Reshaping an antibody interface against ribosomal protein bS18

The chemical problem at this site was how to cover a mixed surface, where aromatic and aliphatic side chains lay beside basic ones and loops exposed polar backbone. The target was small ribosomal subunit protein bS18 from the Microgenomates group, and the binder was an antibody Fv. All structures and binding changes here were computed by a model, and none was observed experimentally.

Target sequence: MEEVKTRSKKFCHFCKTRTEPRYFDMQSLRRHLSDRGRIVPKMRTGTCAKHQRIVGREIKRARHLAILPFTIRI

Starting Fv: VH: QVQLQQSAAELARPGASVKMSCKASGYTFTKYLMHWIKQRPGQGLEWIGYIIALVGYAEYNQKFRDKTTLTADKSSSTAYMQLSSLTSEDSAVYYCARNLPGIWSFAYWGQGTLVTVSA VL: QAVVTQESALTTSPGETVTLTCRSSTGAVTEGDSANWVQEKPDHLFTGLIGGTSKRIPGVPARFSGSLIGDKAALTITGAQTEDEAIYFCALQYFSTSVFGGGTKLTVL

Modelled complex:
């Protein structure tokens, strides 16, 4: 079956690589954080809903362990 | 009663490696980070990195990534730092420090380990 | 890359209020930068004072307080005492890393 191109299709990195977000993996988590430490929406990264929820949980755990600062909301 | 007891001073030659320890007591070792900090004579403080005692994962200041290795032994509640390929720039006092619960901080400090690198 | 800047030295007198500041090269200091204050006394005696901008570490005298003032983190000593003569370092958090300032030598005369 030929692949049909779409205008904004992105594949979830975690699904594609068969990996999971982890609170101690700073390089992986950094892609999901803005310069001010806010969680980037899934539409911007292409992360699926399942893995976006895991990313959120793991970032919260990293903040709880005091590895990452809490985000500041305006 | 948080106590961080660091190992004795080290005298080493250029090119050698040293490994120092920071033994923790008075708290649950695996619930916190252990930070490491360098102080050269007449210089300020440099943050080296931390280790997550529970999983043995370390994060480093980029400057020290190729110089240092952080490890932890949960059974002895001891964090370790190894310095490799020693030069005179590595002569310093090295400290371990623990955070407050849930807060990025340098709350409780060890007494320091002096490393002297001389030819 | 990021530089944390403190006053080199300050002089105060017993009973006076003195404020030390901590500035980031990347912009205004916020709560998310987790400002820390650490005291160094002779000989290499380090004591944590403040973490998370304003959280006093257990056992630290109440005369030490941390805050944000303008674009900087601040350590205020209300009613300085002669034993407060020391070097004071601040540190700021940048993502999962940290940078210390150069330290402020506080003289109490």

Numbering runs sequentially along each chain rather than by an antibody scheme. Binder residues are marked heavy or light, and all others belong to the target.

At the start, heavy Leu33, Tyr50, Ile52 and Trp104 gathered around target Ile67, whose backbone hydrogen-bonded to light Gln93. Heavy Ile52 and Tyr57 lay against Phe24. Heavy Glu59 and light Ser96 met Met26, while light Phe95 spanned Met26, Arg30, Leu33 and Leu68. This design was the first running best.

With heavy p.Asn99Glu, heavy p.Trp104Tyr and light p.Gln93Phe, the first mutant was predicted to bind worse. These CDR3 positions had grazed Leu65 and Ala66, covered Ile67 and bonded to its backbone, respectively. A phenylalanine side chain cannot make that bond, but the mutant could not be placed reliably, so its contacts were unknown.

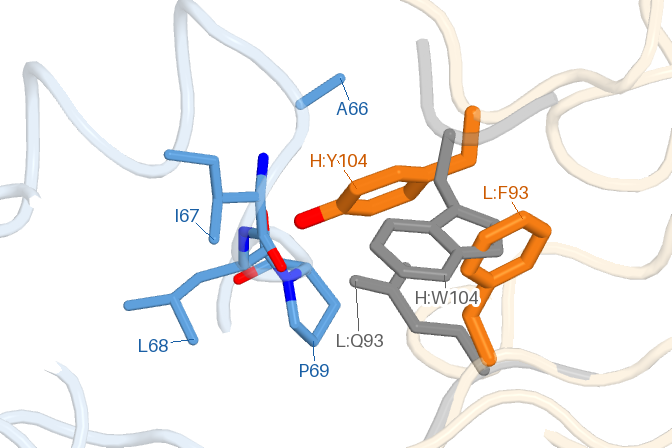
Heavy p.Trp104Tyr and light p.Gln93Phe overlaid on the earlier pose near Ala66 to Pro69, with old side chains gray, new ones orange and target residues blue. Dashes in these pictures mark polar contacts in a single prediction; some don't hold up in repeat predictions, and the text doesn't count them.

The predicted affinity of the heavy p.Leu54Glu and p.Gly102Lys mutant came out ahead of the running best. In CDR-H3, glycine had only skimmed Arg63, His64, Ala66 and Phe70, whereas lysine rested against His64, plausibly helped by its long aliphatic stem. In CDR-H2, glutamate kept leucine's faint touch on Tyr23 but not on Arg61. Both swaps were carried forward.

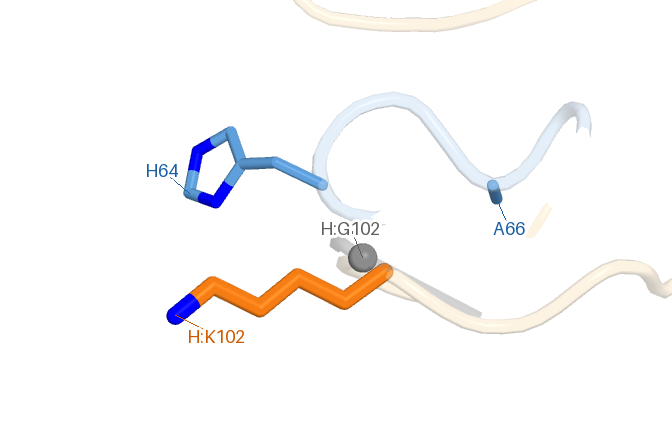
Heavy p.Gly102Lys beside target His64 and Ala66.

The modeled complex suggested that heavy p.Lys102Gly with light p.Phe95Tyr loosened binding. Glycine gave up the packing on His64. The CDR-L3 tyrosine kept Leu33 and bonded to the Ser34 backbone, but left Met26, Arg30 and Leu68. The new bond apparently did not repay the lost packing.

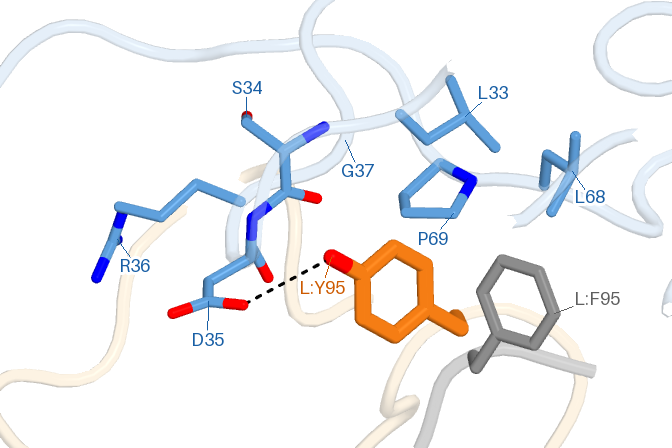
Light p.Phe95Tyr with target Leu33 to Gly37, Leu68 and Pro69.

Put simply, heavy p.Tyr32Ile, p.Tyr50Trp and p.Glu54Gln were predicted to make the binder stick less tightly. Tryptophan reached Met26 as well as Ile67, while heavy positions 32 and 54 lost their faint contacts. Heavy Tyr57, Glu59 and Trp104 found new contacts, but heavy Ile52 left Phe24 and heavy Trp104 left Ile67. The larger ring may have displaced its neighbors.

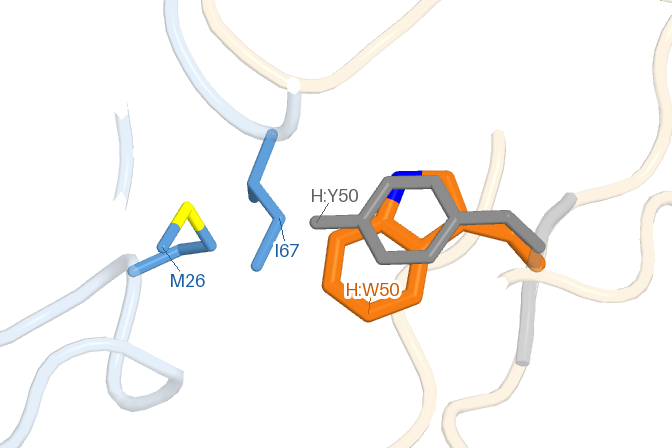
Heavy p.Tyr50Trp with target Met26 and Ile67.

With heavy p.Val55Pro and light p.Phe95Tyr present, the computed hold loosened greatly. Valine had packed against Tyr23 and Phe24, which proline only brushed, and tyrosine retained just Arg30. Heavy Ile52 also lost Phe24 and Ile67, although the heavy Glu54 backbone gained a bond to Tyr23. Proline's constrained backbone may have reshaped CDR-H2.

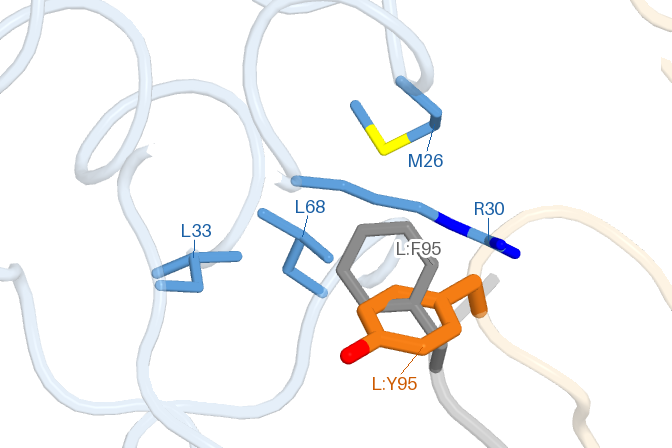
Light p.Phe95Tyr with target Met26, Arg30, Leu33 and Leu68.

Given heavy p.Ile52Val, heavy p.Pro101Arg and light p.Asp33His, the binder was expected to bind about equally well. The shorter valine kept Tyr23 and Leu65 but lost Phe24 and Ile67. Arginine grazed His64, where proline had made no lasting contact, and heavy Lys102 gained Phe70 and a backbone-to-backbone bond with His64. Light position 33 stayed off the target. Gains and losses perhaps cancelled, and nothing was kept.

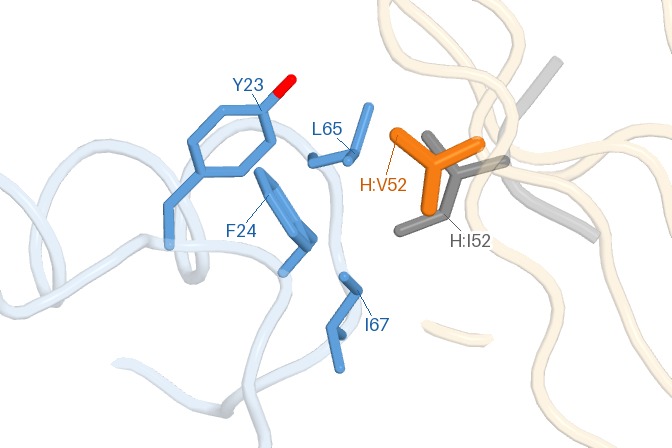
Heavy p.Ile52Val with target Tyr23, Phe24, Leu65 and Ile67.

For heavy p.Ile52Val, heavy p.Lys102Gly and light p.Gln93Arg, predicted affinity came out behind the running best. Arginine bonded to the Ala66 backbone as well as that of Ile67, and lay along Leu68 and Pro69. However, valine lost Tyr23 and Phe24, glycine lost the His64 packing, and heavy Trp104 left Ile67. Those losses may have masked a useful arginine.

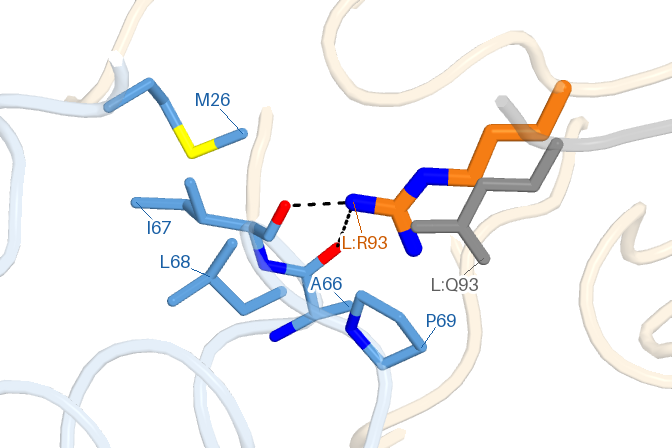
Light p.Gln93Arg with target Met26 and Ala66 to Pro69.

Modeling suggested that heavy p.Leu33Glu, p.Glu54Ile and p.Tyr57Phe loosened binding sharply. The original residues had covered Leu65 and Ile67, grazed Tyr23 and packed against Phe24, respectively. No dependable pose emerged. Burying a carboxylate against aliphatic side chains is costly, making the CDR-H1 glutamate a suspect, though it was never tested alone.

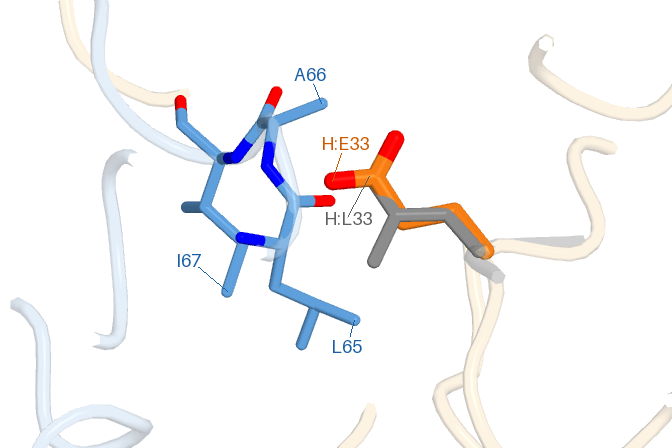
Heavy p.Leu33Glu overlaid on the earlier pose near target Leu65, Ala66 and Ile67.

Heavy p.Ile52Val, heavy p.Pro101Arg and light p.Gln93Arg made the binder stick more tightly in the prediction. Heavy Arg101 packed against His64, and light Arg93 bonded to the Ala66 and Ile67 backbone. Heavy Asn99 gained a bond to the Leu65 backbone, while heavy Lys102 added Phe70 and the backbone bond with His64.

Some packing was surrendered: valine held only Tyr23, heavy Tyr50 and Trp104 eased off Ile67, and light Phe95 left Leu33. The same heavy swaps had come out even alongside light p.Asp33His, which pointed to a contribution from light Arg93, whose guanidinium is well suited to backbone carbonyls. This mutant became the running best.

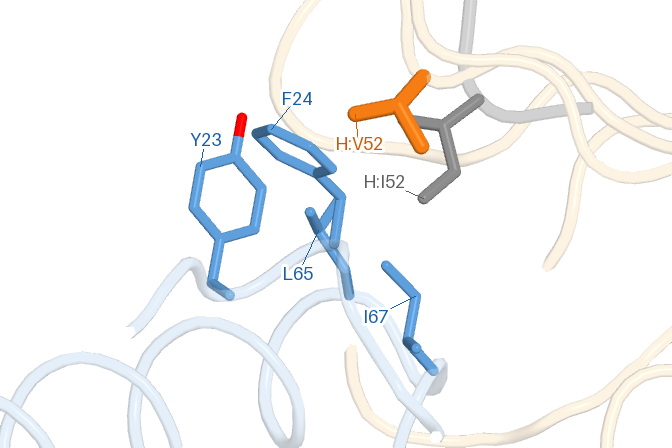
Heavy p.Ile52Val with target Tyr23, Phe24, Leu65 and Ile67.

Once heavy p.Lys31Asp, p.Arg101Pro and p.Lys102Gly were present, the predicted hold loosened. Aspartate brushed Arg61 in addition to the Leu65 that lysine had grazed. Glycine preserved the backbone bond with His64, but packing on His64 and Phe70 faded, and heavy Asn99 lost its bond. The long CDR-H3 side chains therefore seemed to supply something that backbone alone could not.

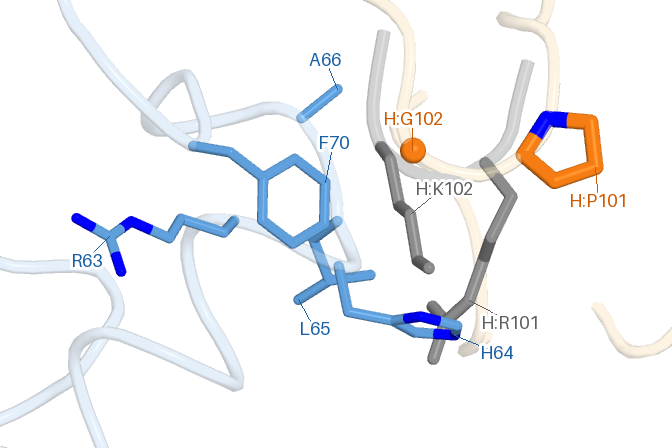
Heavy p.Lys102Gly and p.Arg101Pro with target Arg63 to Ala66 and Phe70.

With heavy p.Val55Glu, heavy p.Lys102Thr and light p.Arg93Ile, the binder was expected to bind far worse. Glutamate kept valine's packing and added a bond to Tyr23. Threonine still met His64 but lost the backbone bond and Phe70, and heavy Arg101 slipped off His64. Isoleucine, lacking side-chain donors, made no lasting contact. Weakened anchoring along this stretch was a likely cause.

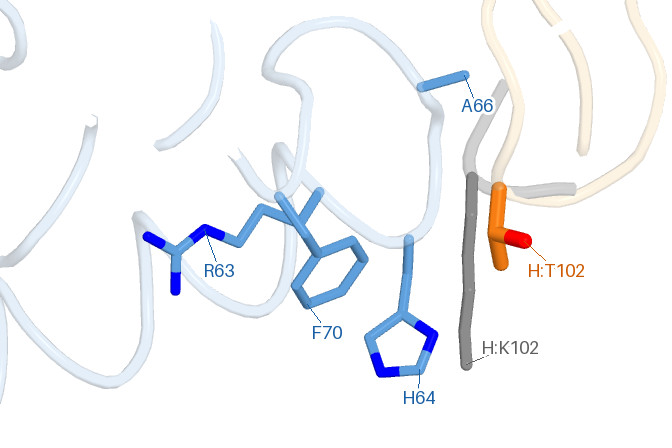
Heavy p.Lys102Thr with target Arg63, His64, Ala66 and Phe70.

The computed affinity with heavy p.Tyr50Leu, heavy p.Ile103Val and light p.Thr30Ser came out roughly even. All three positions were peripheral: heavy 50 lost a faint touch on Ile67, heavy 103 still grazed Ala66, and light 30 stayed clear. Elsewhere, new packing on Phe24, Met26 and Leu68 came with the loss of heavy Val55's Tyr23 contact and light Arg93's Ala66 bond. The running best stayed.

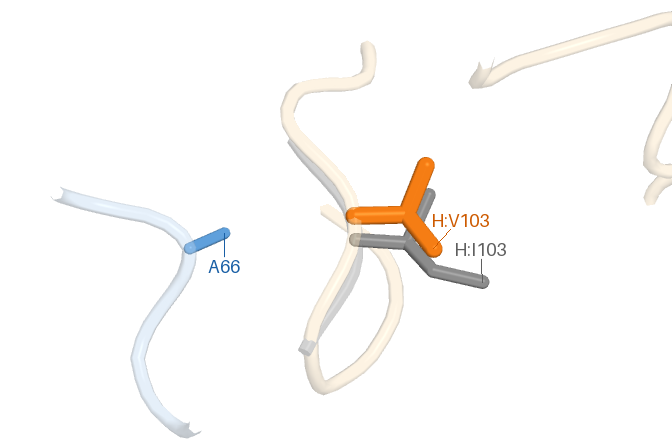
Heavy p.Ile103Val beside target Ala66.

The modeled complex suggested that heavy p.Leu33Met with light p.Arg93Ile and p.Phe95Tyr loosened binding greatly. Methionine met Ala66 instead of Ile67, and tyrosine kept Arg30 but lost Met26. Isoleucine again forfeited the bonds to Ala66 and Ile67, consistent with a need for a donor there.

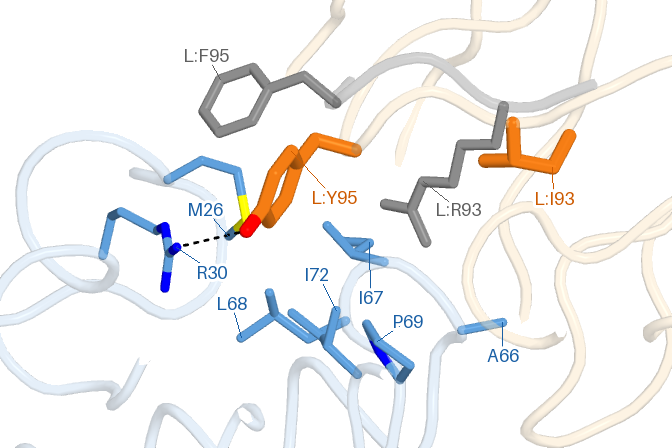
Light p.Phe95Tyr and p.Arg93Ile with target residues including Met26, Arg30, Ala66 and Ile67.

Light p.Glu31Phe, p.Asp33His and p.Phe95Leu were predicted to make the binder stick more tightly, and all were carried forward. Neither CDR-L1 position touched the target steadily before or after, and leucine kept Arg30 while losing Met26. The contacts did not explain the gain.

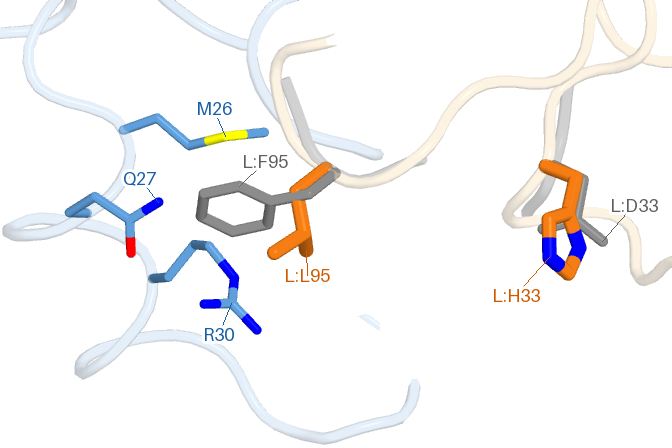
Light p.Phe95Leu and p.Asp33His with target Met26, Gln27 and Arg30.

With heavy p.Asn99Arg, p.Arg101Lys and p.Trp104Phe present, the modeled hold loosened greatly. Phenylalanine packed along Ala66 to Pro69, where tryptophan had only grazed Ala66, and lysine preserved arginine's bond and packing at His64. But heavy Arg99 lost asparagine's bond to Leu65, heavy Lys102 lost its hold on His64, and heavy Val55 left Tyr23. Extra hydrophobic contact seemingly could not replace those anchors.

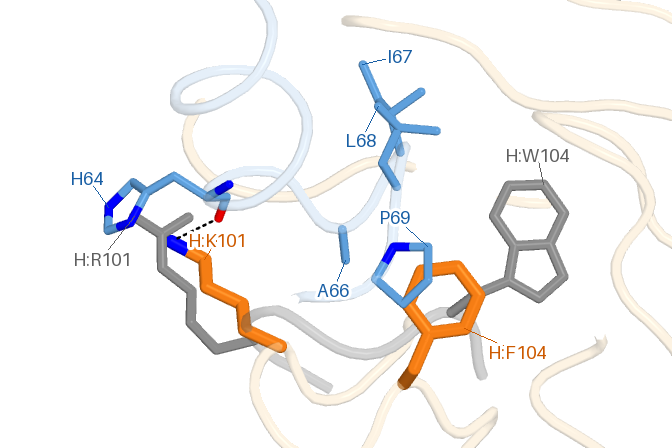
Heavy p.Trp104Phe and p.Arg101Lys with target His64 and Ala66 to Pro69, the old binder overlaid on the new pose.

The overall best carried heavy p.Ile52Val, p.Leu54Glu, p.Pro101Arg and p.Gly102Lys with light p.Glu31Phe, p.Asp33His, p.Gln93Arg and p.Phe95Leu. It was predicted to bind far better than the start, with a confidently modeled interface.

Final Fv: VH: QVQLQQSAAELARPGASVKMSCKASGYTFTKYLMHWIKQRPGQGLEWIGYIVAEVGYAEYNQKFRDKTTLTADKSSSTAYMQLSSLTSEDSAVYYCARNLRKIWSFAYWGQGTLVTVSA VL: QAVVTQESALTTSPGETVTLTCRSSTGAVTFGHSANWVQEKPDHLFTGLIGGTSKRIPGVPARFSGSLIGDKAALTITGAQTEDEAIYFCALRYLSTSVFGGGTKLTVL

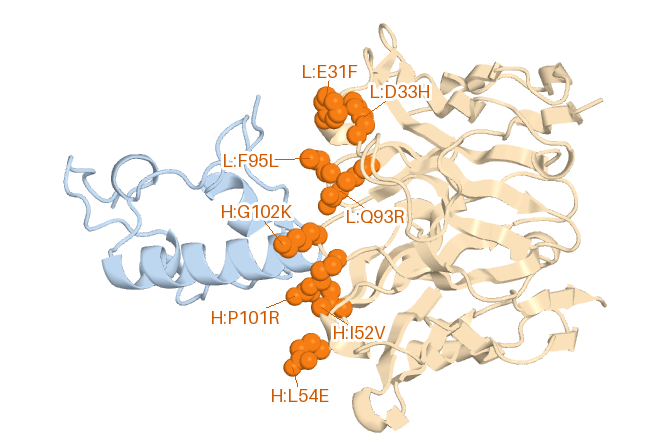
The final complex, with target pale blue, binder pale orange and side chains differing from the start as orange spheres.

The predictions favored a binder that hydrogen-bonded to the target backbone from His64 to Ile67. That meant a small amide at heavy 99, long basic side chains at heavy 101 and 102 lying against His64, and arginine at light 93. Around this they favored modest hydrophobic packing: heavy Leu33 on Leu65 and Ile67, heavy Val52, Val55 and Tyr57 over Tyr23 and Phe24, and light Leu95 on Arg30, with light Ser96 beside Met26.

They disfavored mutants with glycine or threonine at heavy 102, nonpolar residues at light 93, tyrosine at light 95, glutamate at heavy 33, proline or glutamate at heavy 55, or charge at heavy 99. Because swaps always came in groups, these remained inferences, but extra packing bought at the expense of the backbone bonds looked like a trade to avoid.